Side chains and contacts in a minibinder for a nucleotidyl transferase domain

A leucine stands out on a helix of the target, a bacterial polymerase nucleotidyl transferase domain-containing protein, with a phenylalanine beside it and a glycine-rich stretch just beyond.

The target sequence is: MRPSIPFEQRRDDIRVIARRFRVANPRVFGSVLHGEDTDGSDLDLLVDPLPGTTLFDLGGLQGELEELLGVPVDVRTPGGLPPKFRAAVLAEAKPV

The 63-residue minibinder starts as: MKIEEIKEFMDELLETDPDESQFIKVAKKYKKAINKVTDPKIKKELKEKFEKITKKTDKKLQQ

In silico complex, binder last:
């Protein structure tokens, strides 16, 4: 299944889950953003960690979104993006 | 994923310079596995390794 399908169906649920896991500003980038996603593509999601957000929270967020959406999810933060791509991803990513 | 595979993944991440997505992936696998571990020695070992992973991630992301 293309990740864009459950992403569009579940936008509100993604926002709710992000708040539960102490992240803000969930944004989509990569192939789903560009309409280039295929079967087996990841949903690439950029989030802002809140004060006190842990690696355990981010791992939990990724796992729960994968269970909800039934597709692979790749959670990233701005500080964790490779420096060469960070500015481009931040500029193009669009709000969930 | 088996406990041995998670331990190996954690050890690899501690010995290299991993990307954030690898840290998040191991955290996901750890969270799913840790509640299924019944042996308290193994559970303690996994928790201690994950604490080391967390400290390594904090150093890398404190910018």
């Amino acid at each position: 299944m293309r990740p864009s399908i459950p992403f569009e169906q579940r936008r509100d649920d993604i926002r709710v889950i992000a708040r539960r896991f102490r992240v803000a500003n969930p944004r989509v980038f990569g192939s789903v953003l560009h309409g280039e996603d295929t079967d087996g593509s990841d949903l690439d999601l950029l989030v802002d960690p809140l004060p006190g957000t842990t690696l355990f929270d981010l791992g939990g967020l990724q796992g729960e979104l994968e269970e909800l959406l039934g597709v692979p999810v790749d959670v990233r933060t701005p500080g964790g993006l490779p420096p060469k791509f960070r500015a481009a991803v931040l500029a193009e990513a669009k709000p969930v | 994923m088996k406990i041995e595979e998670i331990k190996e993944f954690m050890d690899e991440l501690l010995e290299t310079d991993p990307d954030e997505s690898q840290f998040i992936k191991v955290a996901k696998k750890y969270k799913k596995a840790i509640n299924k571990v019944t042996d308290p020695k193994i559970k303690k070992e996994l928790k201690e390794k994950f604490e080391k992973i967390t400290k390594k991630t904090d150093k890398k992301l404190q910018q």

That leucine and phenylalanine are target L55 and F56, and they face the binder's second and third helices. All structures and effects on binding here are computed, not measured. Each mutant makes replacements in the working design, the best binder so far, and is compared with it.

What follows from K31Y+L61I, when binder K31 rests on target F56 and G60 and binder L61 has no steady partner? Predicted binding is stronger, and both replacements are kept. Y31 retains those contacts, reaches target F21 and hydrogen bonds to target E64, while I61 settles against target P49, T54, L55 and L58. Either the ring or the branched side chain could supply the gain.

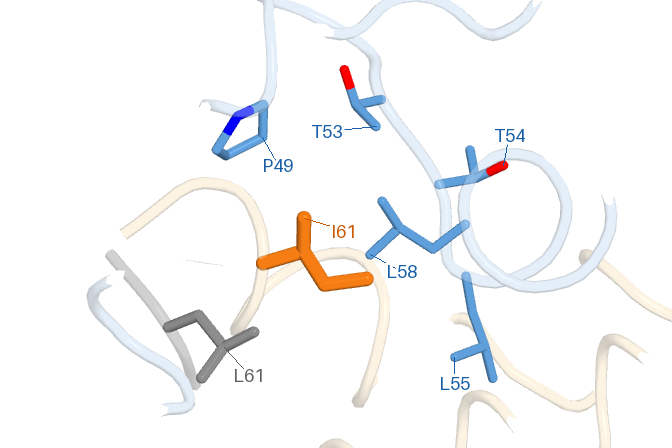
L61I near target P49, T54, L55 and L58, with the old binder laid onto the new pose, the old side chain gray, the new one orange and target residues blue. Dashes in these pictures mark polar contacts in a single prediction; some don't hold up in repeat predictions, and the text doesn't count them.

Binder I24 lies against target L58 and Q62, and binder A27 against target L55. How does I24N+A27T fare? It is predicted to bind far more weakly. No reliable pose emerges, but putting polar groups against leucines is a plausible cost.

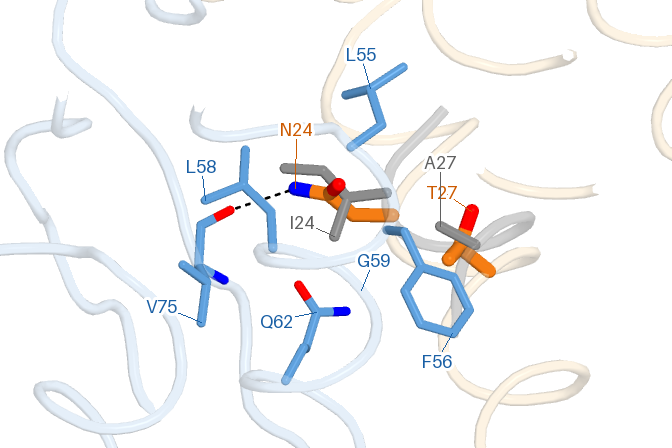
I24N+A27T beside target L55, L58, Q62 and V75.

What does S21D do where binder S21 touches target R76? The prediction is essentially unchanged, so serine stays. D21 still touches the arginine but forms no salt bridge, suggesting that a nearby opposite charge is not enough.

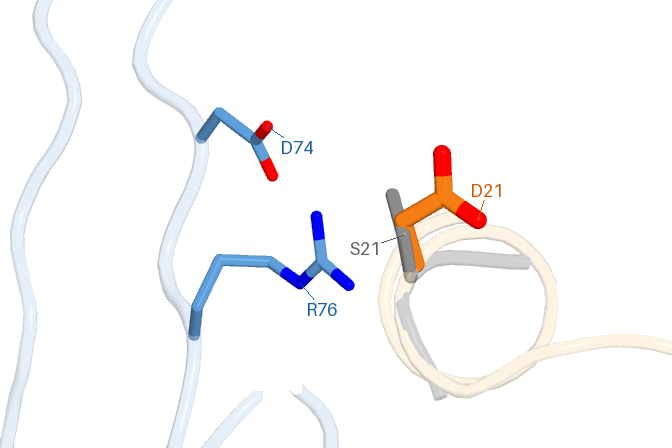
S21D with target D74 and R76.

Binder I24 meets target L58 and Q62, while the binder's own Q62 hydrogen bonds to the backbone of target L50, G52 and T53. What about I24L+Q62L? It comes out about level and is not adopted. L24 contacts target L55, L58 and V75, and L62 moves to target T54, L55 and T77. New nonpolar contact may offset the lost hydrogen bonds.

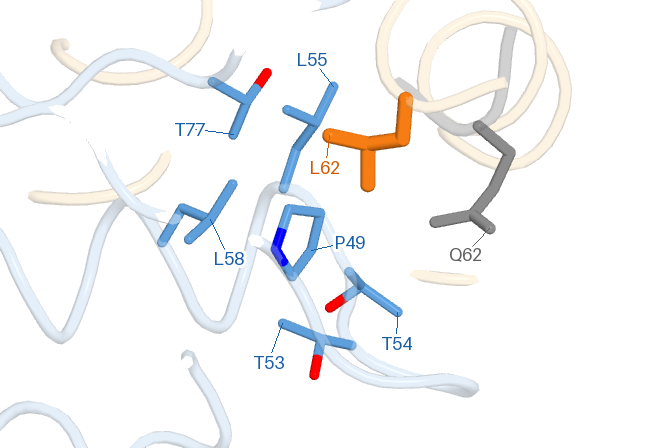
Q62L near target T53, T54, L55 and T77, with the old binder laid onto the new pose.

How does K28Q+Y30T+Y31N+E51H compare? Binder K28 forms a salt bridge with target E66, binder Y30 and Y31 cover target F56, and binder E51 grazes it. The calculation disfavors this mutant. Q28 hydrogen bonds to target Q62 and E66, T30 scarcely reaches target F56, and N31 bonds to that residue's backbone but loses target F21 and E64. The new bonds probably cannot repay the loss of the rings and the charge.

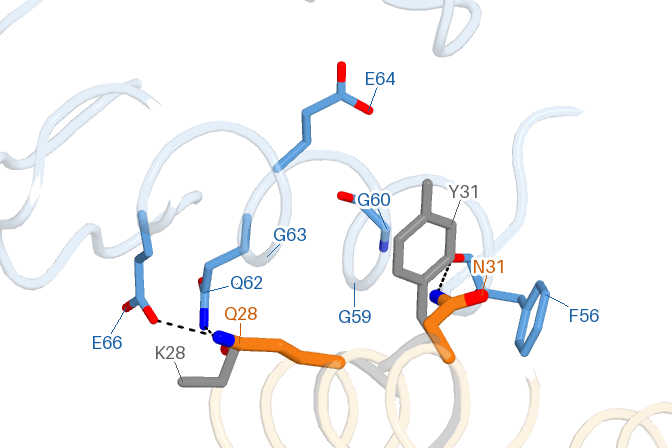
K28Q and Y31N among target F56, Q62, E64 and E66.

What happens with K28A alone, given that the lysine runs along target G59, Q62 and G63 to E66? Predicted binding is weaker. A28 keeps only target G59 and Q62, so the lysine's reach and charge appear useful in this design.

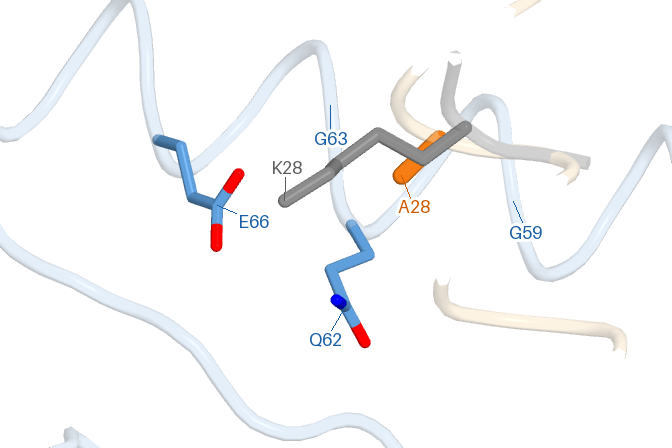
K28A facing target G59, Q62, G63 and E66.

Binder T57 only brushes target L55. What is the effect of T57V? The mutant is predicted to bind far more tightly and becomes the working design. V57 still only brushes the leucine, although binder I24 gains target V75. Exchanging a hydroxyl for a methyl may suit the nonpolar surroundings, but the contacts do not explain so large a change.

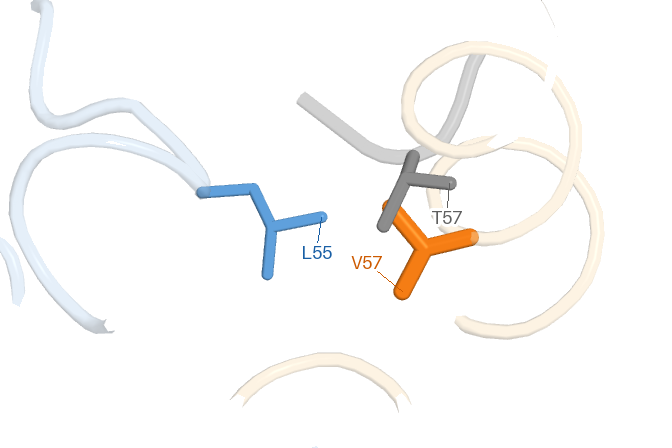
T57V next to target L55.

Where does F23A+I53L land, with binder F23 leaning on target L55 and binder I53 just reaching it? It comes out behind in the prediction. A23 and L53 both contact that leucine, so the contacts offer no clear cause. Lost aromatic bulk or the reshaped side chain at 53 could be responsible.

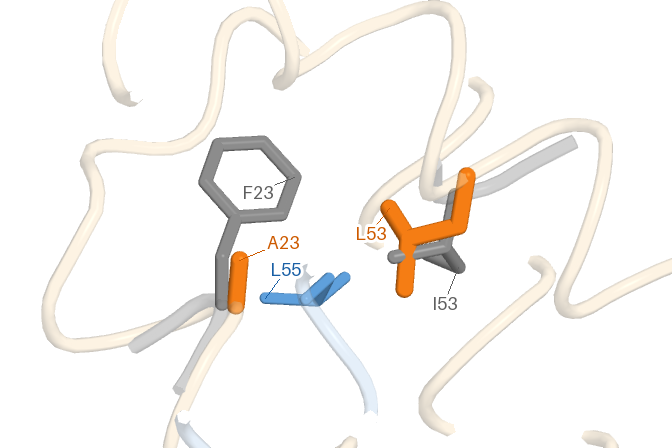
F23A+I53L around target L55.

Binder K28 pairs with target E66, binder K32 touches target G63, binder F50 covers target L55 and F56, and binder V57 skims target L55. What comes of K28G+K32R+F50Y+V57A? It is strongly disfavored by the calculation. There is no dependable pose to inspect. Glycine may loosen the second helix, while the replacements at 50 and 57 may disturb nonpolar packing.

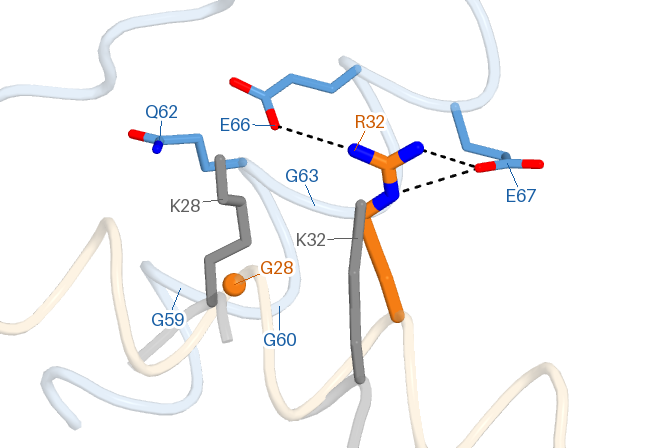
K28G and K32R near target G63, E66 and E67.

What should be expected of I24R+K28M+Y31L+I34V? Binder I24 sits on target L58, Q62 and V75, binder K28 and Y31 engage target E66 and E64 respectively, and binder I34 grazes target F56. Predicted binding is much weaker. The binder cannot be placed with confidence, perhaps because a bulky charge enters a largely nonpolar spot while both glutamates lose their partners.

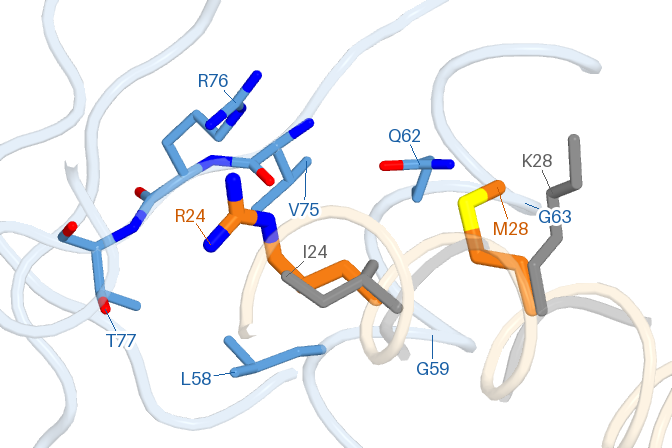
I24R and K28M near target L58, Q62, G63 and V75, with the mutant laid onto the earlier design's pose.

Binder F23 contacts target L55, binder T54 skims it, binder I24 meets target L58, Q62 and V75, and binder Q62 now lacks a steady partner. How does F23A+I24T+T54S+Q62H do? It comes out ahead in the prediction, and all four replacements carry forward. A23 and S54 keep their predecessors' contacts, T24 retains target L58 and Q62, and H62 hydrogen bonds to the backbone of target T53. Binder E20 and Q63 also gain target L58 and G79 respectively. Smaller side chains may let the helices settle differently, but no single replacement can be credited.

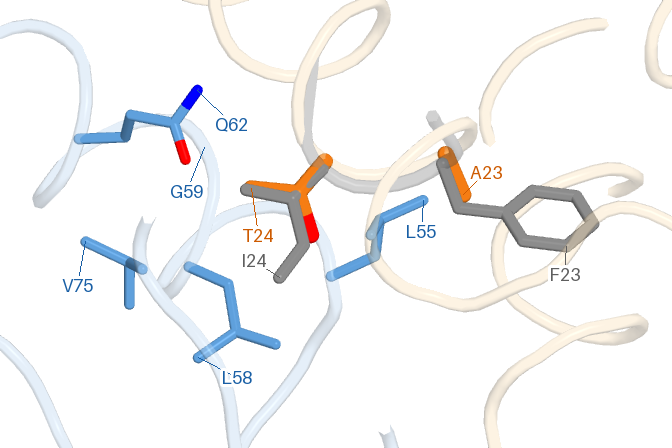
I24T and F23A beside target L55, L58, Q62 and V75.

What does K25E+Y31F change, when binder K25 hardly reaches target Q62 and binder Y31 hydrogen bonds to target E64? The mutant is predicted to bind worse. E25 gains a hydrogen bond to target Q62, while F31 keeps target F21, F56 and G60 but loses E64. The missing hydroxyl is a likely cause, though the charge reversal may contribute.

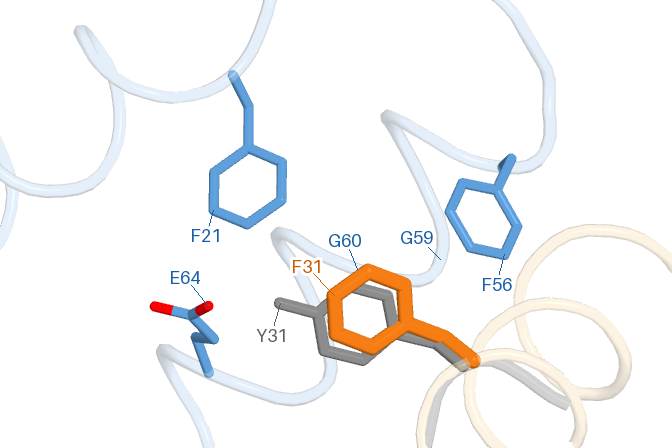
Y31F with target F21, F56, G60 and E64.

Binder T24 contacts target L58 and Q62, binder K25 grazes the latter, binder K28 pairs with target E66, and binder F50 covers target L55 and F56. What results from T24H+K25T+K28H+F50V? It falls far behind in the prediction. Without a trustworthy pose, crowding at 24, a lost salt bridge and a gap at 50 all remain conjectures.

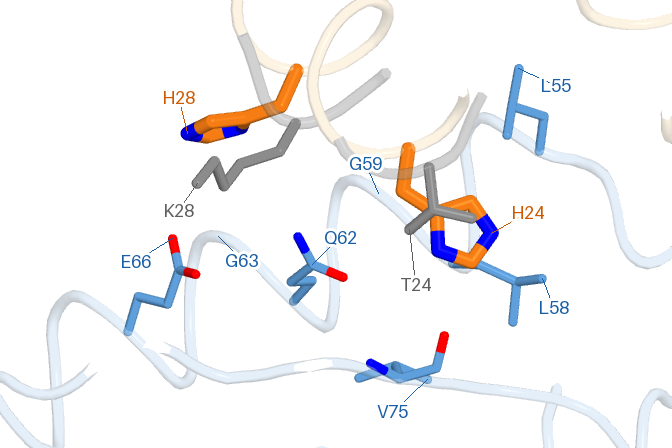
T24H and K28H near target L58, Q62, G63 and E66.

How does K28A behave in the present working design, where the lysine spans target G59, Q62, G63 and E66? Predicted binding is about the same, and lysine stays. A28 again keeps only target G59 and Q62, but this time binder K32 picks up a salt bridge to target E66. A neighbor's compensation may be why the same replacement now costs so little.

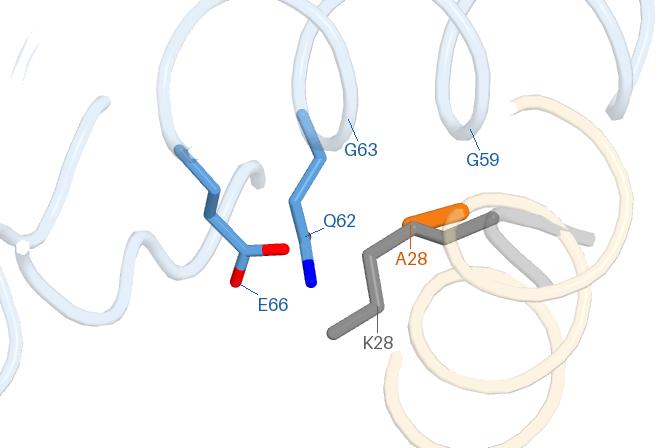
K28A alongside target G59, Q62, G63 and E66.

Binder Y31 fits against target F21, F56, G60 and E64. What does Y31H do alone? It is predicted to bind more weakly. H31 holds target F56 and G60 only, so the smaller ring seems too short to reach across this patch.

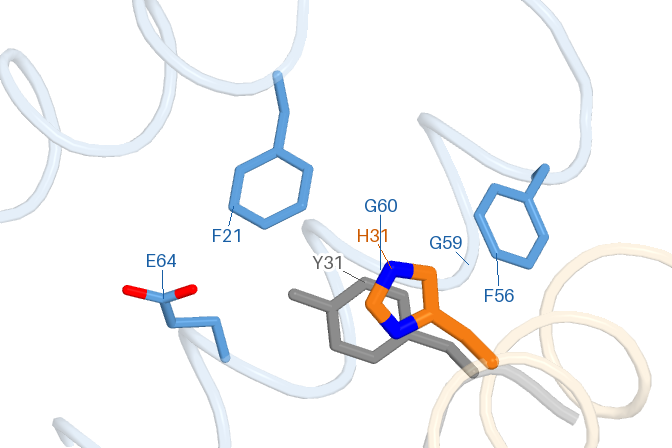
Y31H among target F21, F56, G60 and E64.

What about I6V+Y31R+V57T+H62F? Binder I6 has no steady target contact, binder Y31 reaches target F21 and E64, binder V57 now rests on target L55, and binder H62 bonds to target T53. The calculation disfavors the combination. R31 bonds to the backbone of target F56 but loses target F21 and E64, T57 barely meets target L55, and F62 trades its hydrogen bond for broader packing. Earlier mutants make positions 31 and 57 the likeliest causes.

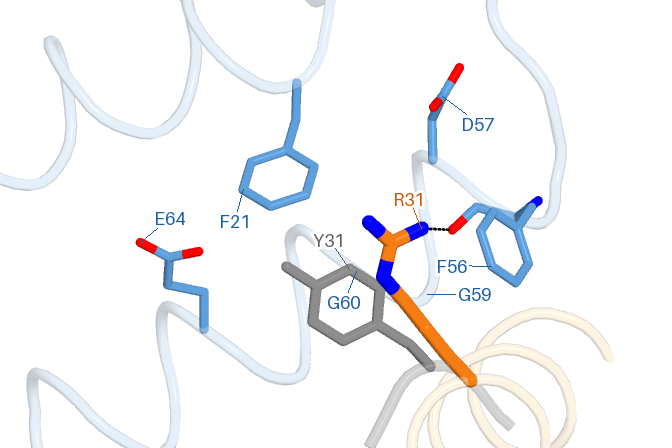
Y31R near target F21, F56, G60 and E64.

Binder E20 hydrogen bonds to target T77 and touches target L58 and G80, while binder Y31 bonds to target E64. Where does E20V+Y31H stand? It is roughly even in the prediction and is not kept. V20 touches only target G80, H31 only target F56 and G60, and binder I61 gains a backbone hydrogen bond to target T77. That bond may compensate, but the contacts do not really explain why this pair escapes the cost of Y31H alone.

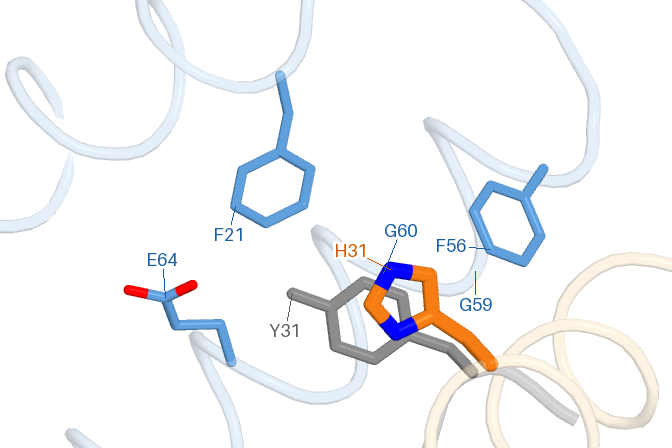
Y31H facing target F21, F56, G60 and E64.

How does S21Y+K28Q+K32T+I61V turn out? Binder S21, K28 and K32 contact target R76, E66 and G63 respectively, and binder I61 lies on target T53, L55 and L58. Predicted binding is far weaker. Y21 adds target D74 and Q28 hydrogen bonds to target Q62 and E66, but T32 and V61 hardly reach the target. Plausibly, removing both lysines leaves target E66 without a countercharge while valine loosens the end of the third helix.

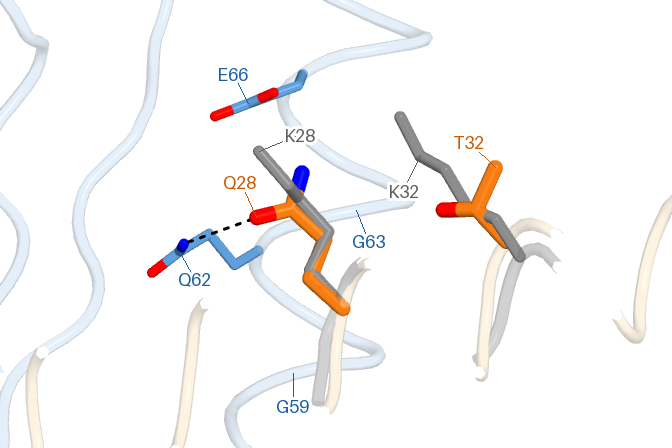
K28Q and K32T beside target Q62, G63 and E66.

What does E20V+T24I bring, with binder E20 bonded to target T77 and binder T24 against target L58 and Q62? It is predicted to bind much worse. V20 keeps only target G80, while I24 retains the threonine's partners. Each new residue is tolerated in an earlier setting, so the combination may be at fault, though the contacts leave the size of the loss unexplained.

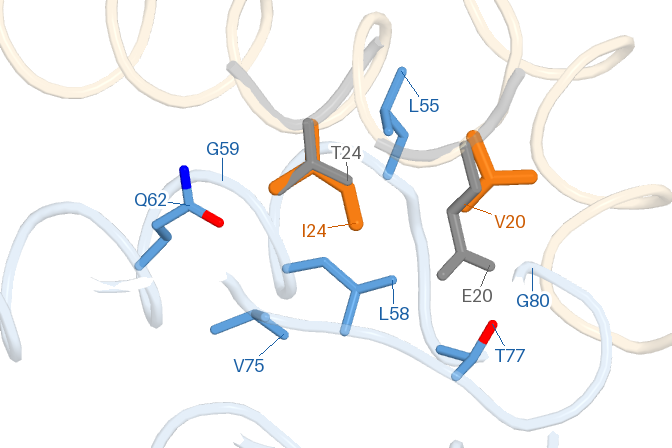
T24I and E20V near target L58, Q62, T77 and G80.

The best design overall carries F23A+I24T+K31Y+T54S+T57V+L61I+Q62H. It is predicted to bind far more tightly than the start, with a confidently modelled interface.

Its sequence is: MKIEEIKEFMDELLETDPDESQATKVAKKYYKAINKVTDPKIKKELKEKFEKISKKVDKKIHQ

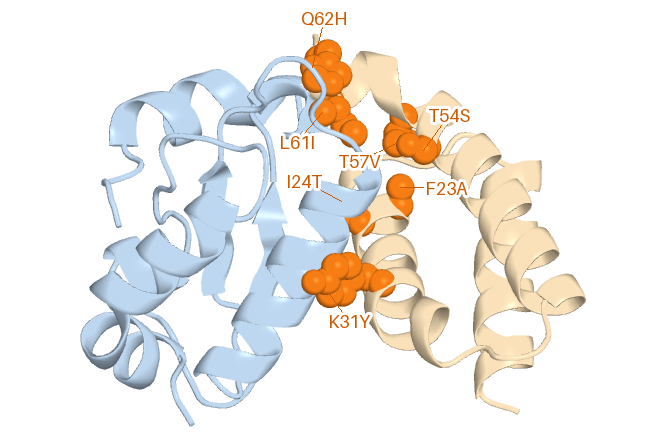
The whole final complex, with the target pale blue, the binder pale orange and side chains that differ from the start as orange spheres.

The predictions favor a binder that surrounds target L55, F56 and L58 with nonpolar surface, supplied here by binder A23, A27, Y30, F50, V57 and I61. Valine over threonine at 57 is the one gain traced to a single replacement. At binder position 31 they favor tyrosine, which covers target F21, F56 and G60 and hydrogen bonds to target E64. Position 24 accepts a medium-sized side chain, whether threonine, isoleucine or leucine, depending on the other replacements present.

Around that center, the favored design has a lysine at 28 pairing with target E66, with another at 32 that can sometimes stand in. Binder E20 and H62 hydrogen bond to target T77 and T53, though neither is tested alone. The predictions argue against giving up the tyrosine at 31 or removing both lysines. They also suggest caution with asparagine, arginine or histidine at 24, with replacing F50 and with shortening I61, all of which appear only alongside other replacements, in mutants with large predicted losses.